The target was a PadR family transcriptional regulator from Actinomycetota.

Target sequence: MFASGVAPVILGFLACGPRSGYDIKTTVDRSTRFFWAASYGSIYPELSRLEREGLIAGEAASSGGRRRKSYRITDAGRDALAAWLRSEGAGWELRDEGLLKIFFADSVAPGEALERVRALRADRERTRERLYAVRDDPARPRGGSSELALDYGIAIYERTIEWCRETEARLARRRRAAPDEGRSAA

Starting minibinder: MKFKSKEDLRKYIHDFMEENYIIYEEVYERKERRKEEGGDDDEIKKLEEKLKKLLDLFDFFDYILWYYL

The two are predicted to dock like this:
Amino acid sequence: MFASGVAPVILGFLACGPRSGYDIKTTVDRSTRFFWAASYGSIYPELSRLEREGLIAGEAASSGGRRRKSYRITDAGRDALAAWLRSEGAGWELRDEGLLKIFFADSVAPGEALERVRALRADRERTRERLYAVRDDPARPRGGSSELALDYGIAIYERTIEWCRETEARLARRRRAAPDEGRSAA
Amino acid sequence: MKFKSKEDLRKYIHDFMEENYIIYEEVYERKERRKEEGGDDDEIKKLEEKLKKLLDLFDFFDYILWYYL
Repeated sequence: MFASGVAPVILGFLACGPRSGYDIKTTVDRSTRFFWAASYGSIYPELSRLEREGLIAGEAASSGGRRRKSYRITDAGRDALAAWLRSEGAGWELRDEGLLKIFFADSVAPGEALERVRALRADRERTRERLYAVRDDPARPRGGSSELALDYGIAIYERTIEWCRETEARLARRRRAAPDEGRSAA
Repeated sequence: MKFKSKEDLRKYIHDFMEENYIIYEEVYERKERRKEEGGDDDEIKKLEEKLKKLLDLFDFFDYILWYYL
């Protein structure tokens, strides 16, 4: 089991070829970030730890005249990645701040839930546009299982946006009818 | 400072981060060299603190780019 949640991300991208820590982060932003957070502050310390454990190895590299450290996955790293991929569990550690605000909205004010759903929809619409930009990028690597994750992400965000619209309509109707709702008044 | 569009601001931030990433790489390599040379623990700690500050700066601008631009 990996000590941090960014270890499999680092190993997964390095299995596709050597990369710098910066390259890993920019690739994350164009791929896994939509479902798996990875910050500079988590990636760089994890690179050091994985290197000390012998799962990756640093090597000299140059690109466009720039000097920077590149990493490659080792055989031990490939074994650890494969073991993780095959292990039981498809853990879902959902941390959705927008949904959390919706959950507690009634604790604040009667109209707050509607406003929190509207805010969530706006956020998901922005992220959906980022996913479309990734899908439509002609330079994006094609084929392989990573496209399944992109398709899943688009489907989830589209369904969430639909849910938000329906919920806004329902909450707006309930707000108009609130004084006359006998079962709710009980 | 005046920006004509969100795209201009995004590019400015990306260029700023790339320039400072070069600095990050230089500090990181210096830290690793000092560790291999058996360098003073206080000096290595100072370099690690500088690296952390640079990472925090990168993550702040990454947050701005992701959530606001």

All structures and outcomes here were computed, and none was measured experimentally.

The first trial changed D to L at position 59, in the binder's second helix, and gave a poorer predicted binder. The aspartate had rested against target Y40 and hydrogen-bonded to the backbone of Y40 and G41. Leucine's side chain cannot make those bonds, which may be why the variant could not be placed reliably on the target. The starting design remained the template.

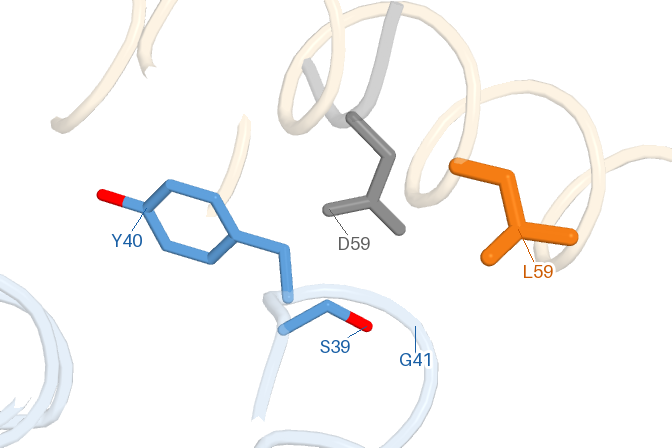
D to L at position 59 beside target S39, Y40 and G41, with the old side chain gray, the new one orange and target residues blue. Only one of the repeated predictions is pictured each time, with dashes for its possible hydrogen bonds; the text goes by what most predictions agree on, which may be fewer bonds.

Next door, F to L at position 58 was computed to be favorable. Both side chains lay against target Y40, but with leucine, binder Y21 also reached target R68 and binder I22 reached target R66. The smaller hydrophobic group may have let the first helix settle closer to that loop. L58 went into the template.

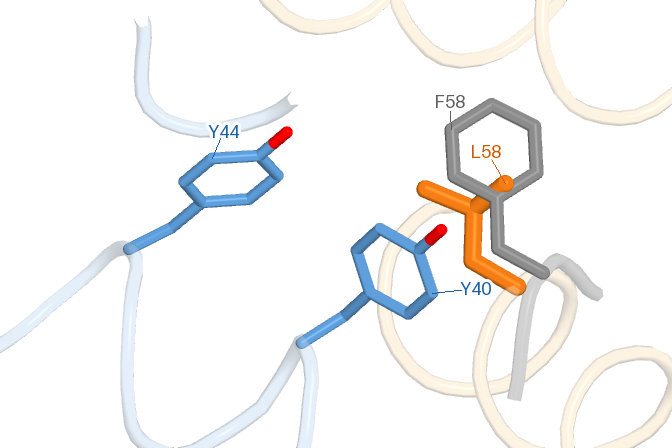
F to L at position 58, with target Y40 and Y44.

In the first helix, Y to M at position 24 produced a better predicted binder. Methionine kept the contact with target Y44. Binder Y21 gained contacts with target G21 and Y40, and binder Y28 with target Y44, while binder L55 lost target P45. A flexible chain perhaps left its neighbors more room than a rigid ring had. M24 was carried forward.

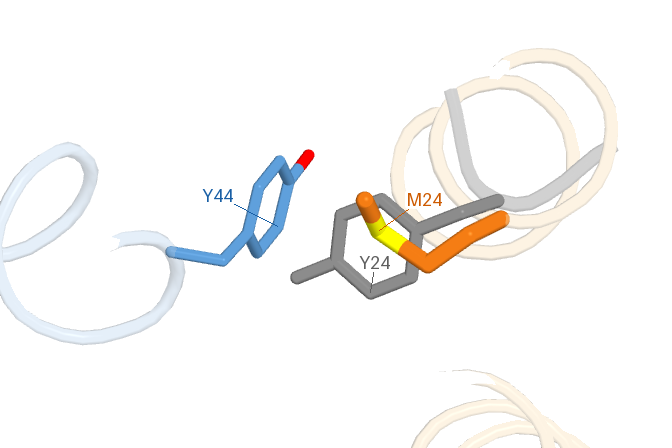
Y to M at position 24, with target Y44.

Changing M to P at position 17 was computed to be strongly unfavorable. Methionine had leaned on target Y40, whereas proline made no lasting contact, although binder W66 picked up target F34. Proline also lacks the backbone NH that a helix uses, so lost packing and a strained first helix could both have contributed.

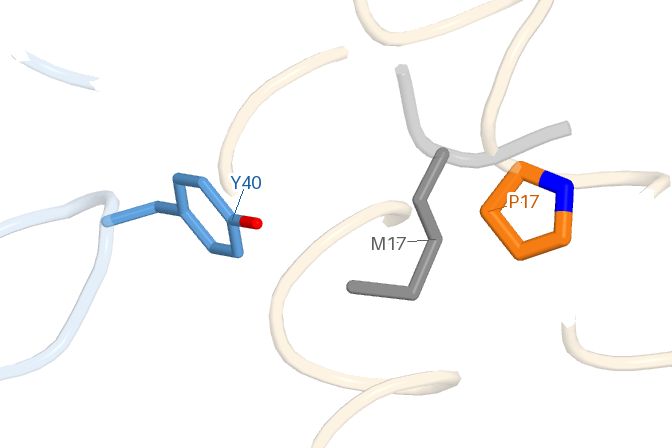
M to P at position 17, with target Y40.

With L to W at position 55, in the second helix, predicted binding was about the same. Tryptophan covered target Y40, G41 and Y44 as leucine had, and added P45. Binder Y21 and E25 gained hydrogen bonds to target Y44, and E25 a salt bridge to target R68. However, binder M17 lost target Y40, and Y21 lost target G21 and R68. Gains and losses apparently cancelled, and the template kept L55.

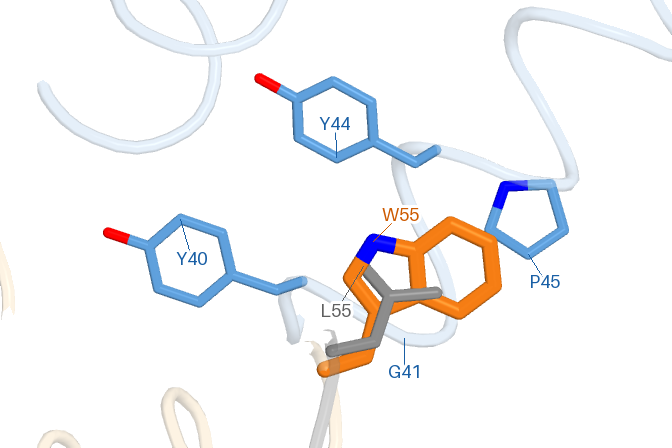
L to W at position 55, with target Y40, G41, Y44 and P45.

The change from Y to E at position 21, in the first helix, was computed to be neutral. Tyrosine had touched target G21, Y22, Y40 and R68 and hydrogen-bonded to the Y22 backbone. Glutamate retained Y22 and Y40 and formed a salt bridge with R68, which may have compensated for the missing ring, as may new hydrogen bonds from binder E25 and E32. The change was not kept.

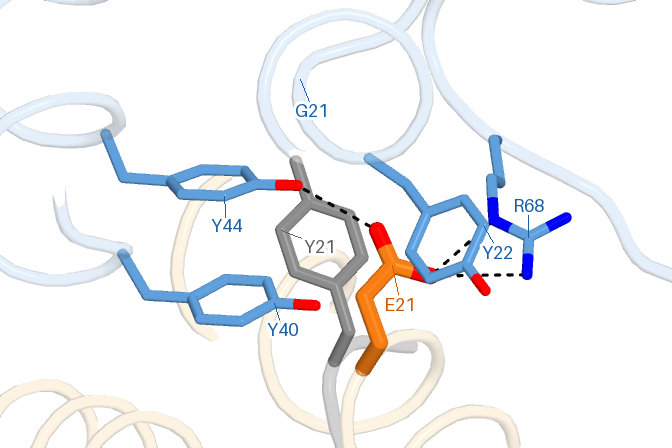
Y to E at position 21, with target G21, Y22, Y40, Y44 and R68.

A trial of Y to D at position 21 yielded a poorer predicted binder. Aspartate touched target Y22 and hydrogen-bonded to Y44, but reached neither Y40 nor R68. One carbon shorter than glutamate, it seemingly brought a charge into the interface without pairing it.

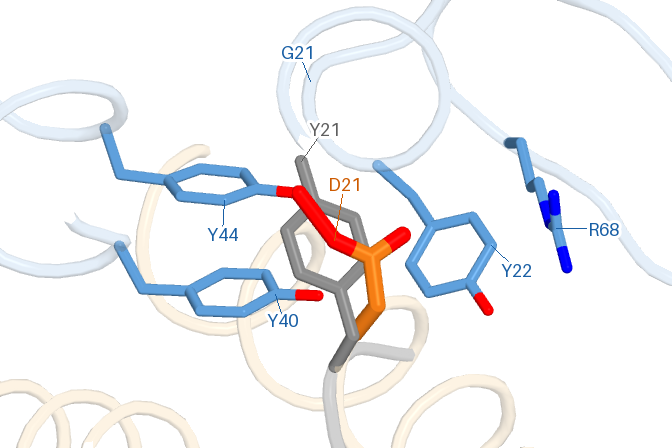
Y to D at position 21, with target G21, Y22, Y40, Y44 and R68.

Near the binder's C terminus, Y to W at position 67 made little difference to predicted binding. Tyrosine had only grazed target D123 and R126, and tryptophan only grazed R130, so the larger ring probably had little to grip. Binder Y21 lost its bond to the target Y22 backbone, and binder E25 its packing against target R68. Y67 stayed.

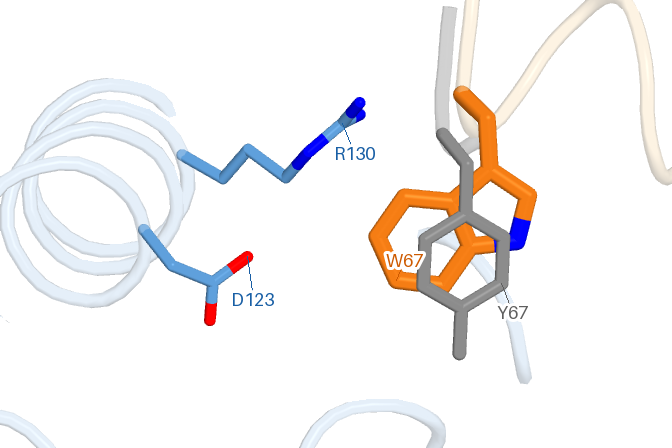
Y to W at position 67, with target D123 and R130.

Changing L to E at position 58 made a far poorer predicted binder. Leucine had sat against target Y40, while glutamate met S42 instead. Binder M17 and Y21 also lost Y40, despite new contacts from binder H14 and M17 to target Y22. Since phenylalanine and leucine both engaged the Y40 ring, this position appears to need a nonpolar side chain.

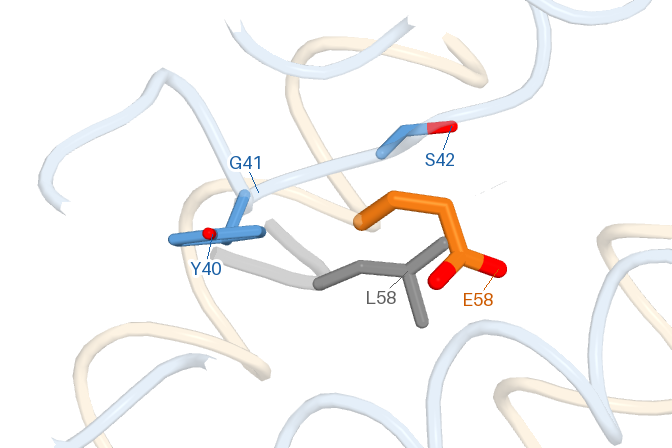
L to E at position 58, with target Y40, G41 and S42.

Late in the second helix, W to N at position 66 was computed to be highly unfavorable. Tryptophan had lain against target R33 and R130, with its backbone hydrogen-bonded to R130. Asparagine kept only the R33 contact. An indole offers arginines a broad, electron-rich face, which a small amide presumably could not replace.

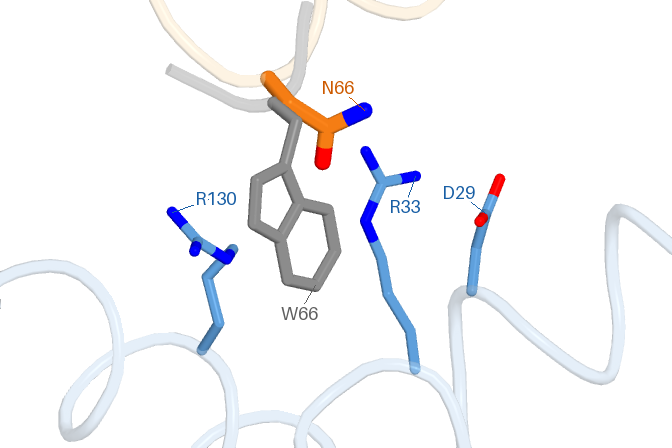
W to N at position 66, with target D29, R33 and R130.

Changing Y to S at position 21 gave a better predicted binder. Serine gave up target G21 and Y40, stayed against Y22 and hydrogen-bonded to R68. Binder E25 gained a hydrogen bond to target Y44 and a salt bridge to R68, and binder Y28 bonded to the Y44 backbone. Some polar contacts were lost, including binder E18's salt bridge to R68. Small size alone cannot explain this, given the aspartate result. Keeping hold of R68, as tyrosine and glutamate also did, while making room for E25 is a plausible reason. S21 joined the template.

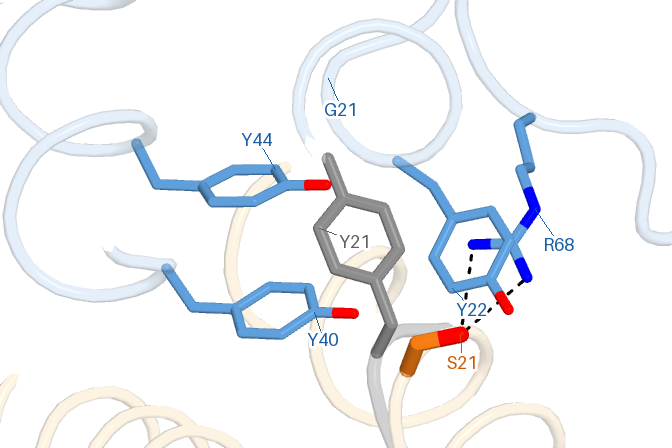
Y to S at position 21, with target G21, Y22, Y40, Y44 and R68.

One helical turn earlier, E to D at position 18 left predicted binding essentially level. Glutamate's packing against target Y22 was exchanged for salt bridges to target R66 and R68. Exposed ion pairs compete with water, which may have made this an even trade. The template retained E18.

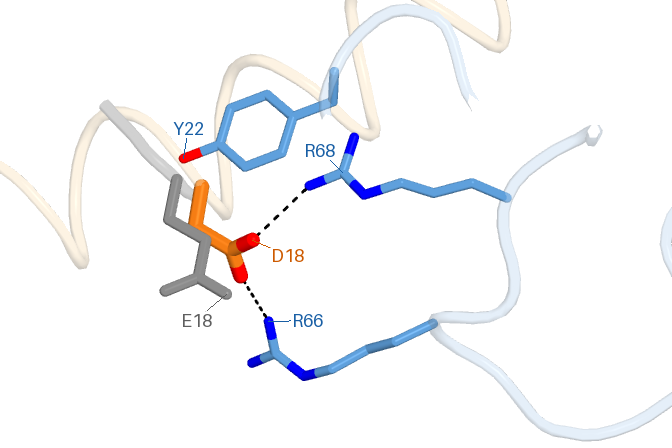
E to D at position 18, with target Y22, R66 and R68.

In the second helix, D to W at position 62 was computed to be severely unfavorable. Aspartate had formed salt bridges with target K25 and R33, despite the like charge of target D29 nearby. With tryptophan, no dependable binding arrangement emerged. Lost charge pairing, added bulk or both could have been responsible.

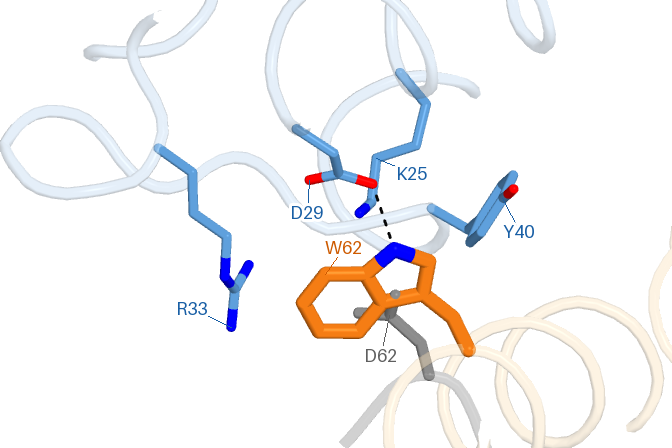
D to W at position 62, with target K25, D29, R33 and Y40.

Reversing a charge, K to E at position 2, had no clear computed effect. This position lay in the binder's N-terminal loop, where neither residue held on to the target. The template was unchanged.

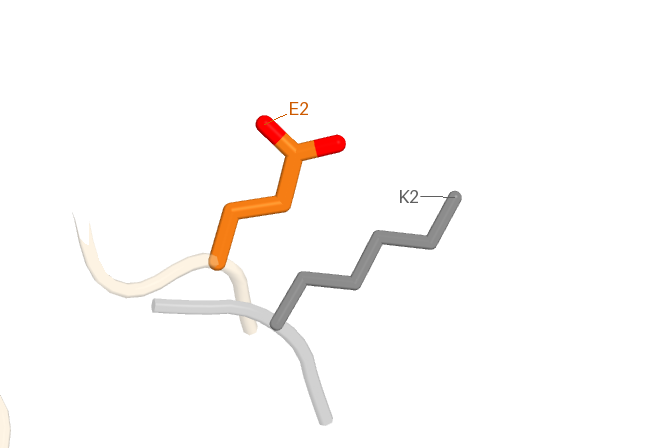
K to E at position 2, with the old binder laid onto the new pose and no target residue near enough to draw.

Changing D to E at position 42 gave a comparable predicted binder. Neither acid engaged the target from this part of the second helix, so the extra length probably had nothing to reach. D42 stayed.

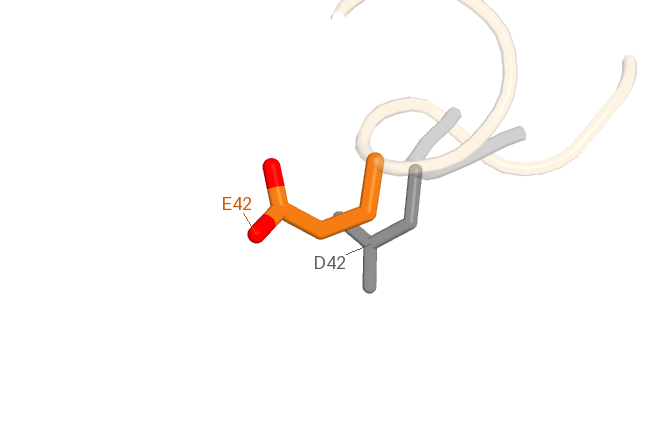
D to E at position 42, with no target residue near enough to draw.

The trial of E to Y at position 25, in the first helix, produced a much poorer predicted binder. Glutamate had hydrogen-bonded to target Y44 and the Y22 backbone and paired with R68. Tyrosine merely rested against target R68 and K69. Binder S21 and Y28 lost hydrogen bonds too, and new salt bridges from binder E18 and E19 did not compensate. The carboxylate seems to have organized a polar network that a phenol could not sustain.

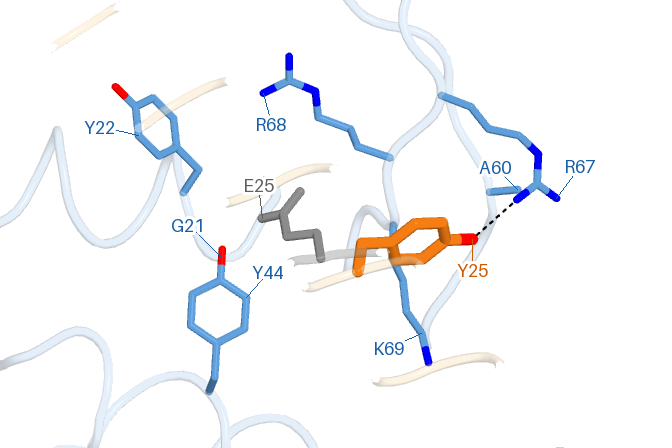
E to Y at position 25, with target residues including Y22, Y44, R68 and K69.

Beside it, E to P at position 26 was computed to be very unfavorable. Glutamate had only brushed target R66, and proline made no persistent contact. Yet binder E25 lost its packing against target Y44, and binder Y28 its bond to the target S48 backbone. Distortion of the first helix is therefore a likelier cause than the loss of glutamate itself.

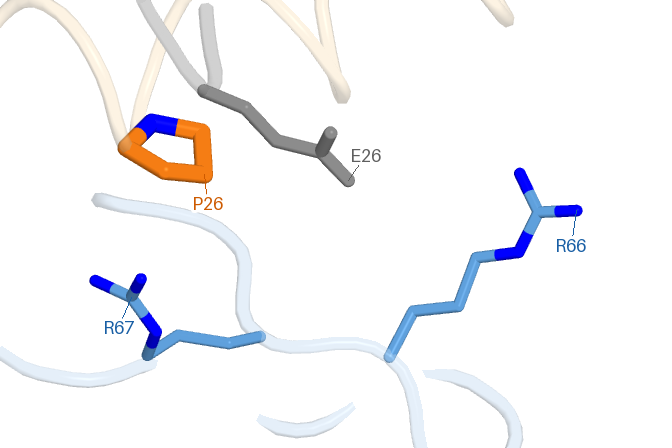
E to P at position 26, with target R66 and R67.

Farther along that helix, K to E at position 35 left predicted binding about where it was. Neither side chain made a stable contact with the target, and the change was not adopted.

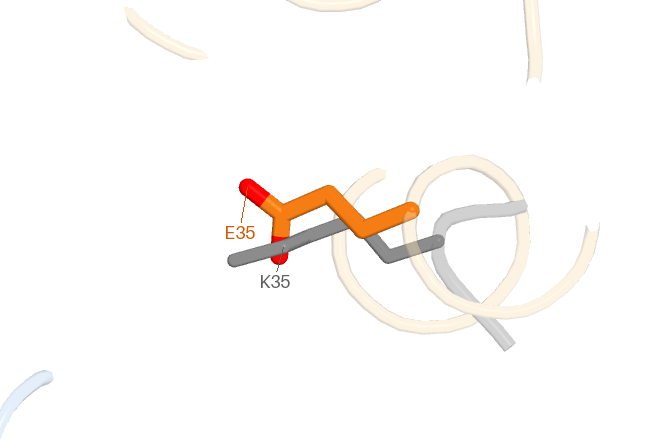
K to E at position 35, with no target residue near enough to draw.

The best design combined F to L at position 58, Y to M at position 24 and Y to S at position 21. It was a far better predicted binder than the start, with a confidently modelled interface.

Final sequence: MKFKSKEDLRKYIHDFMEENSIIMEEVYERKERRKEEGGDDDEIKKLEEKLKKLLDLLDFFDYILWYYL

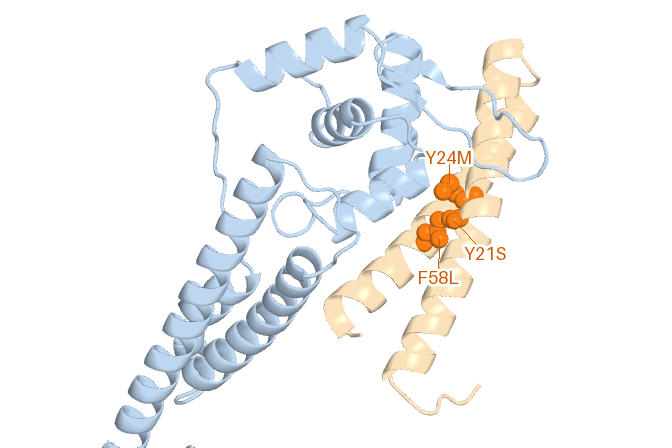
The final complex, with the target pale blue, the binder pale orange and side chains that differ from the start as orange spheres.

Against this target, the predictions favor nonpolar side chains around two tyrosines: binder M17, L55 and L58 at target Y40, and binder M24 and L55 at target Y44. Leucine at 58 and methionine at 24 are preferred to the original aromatics, while the large ring of binder W66 suits target R33 and R130.

They also favor three well-placed acids: binder D59 for the target's Y40 and G41 backbone, D62 for its K25 and R33, and E25 for its Y22 backbone, Y44 and R68. Serine at binder position 21 adds a hydrogen bond to R68. Binder Y28 and E32 meet target S48, and binder E29 pairs with target K69, though these three positions were never varied.

The predictions argue against replacing those three acids with hydrophobic or aromatic groups, and against glutamate at 58, aspartate at 21, a small amide at 66 or proline within the first helix. Larger rings at 55 and 67, and surface changes at 2, 35 and 42, are expected to offer little.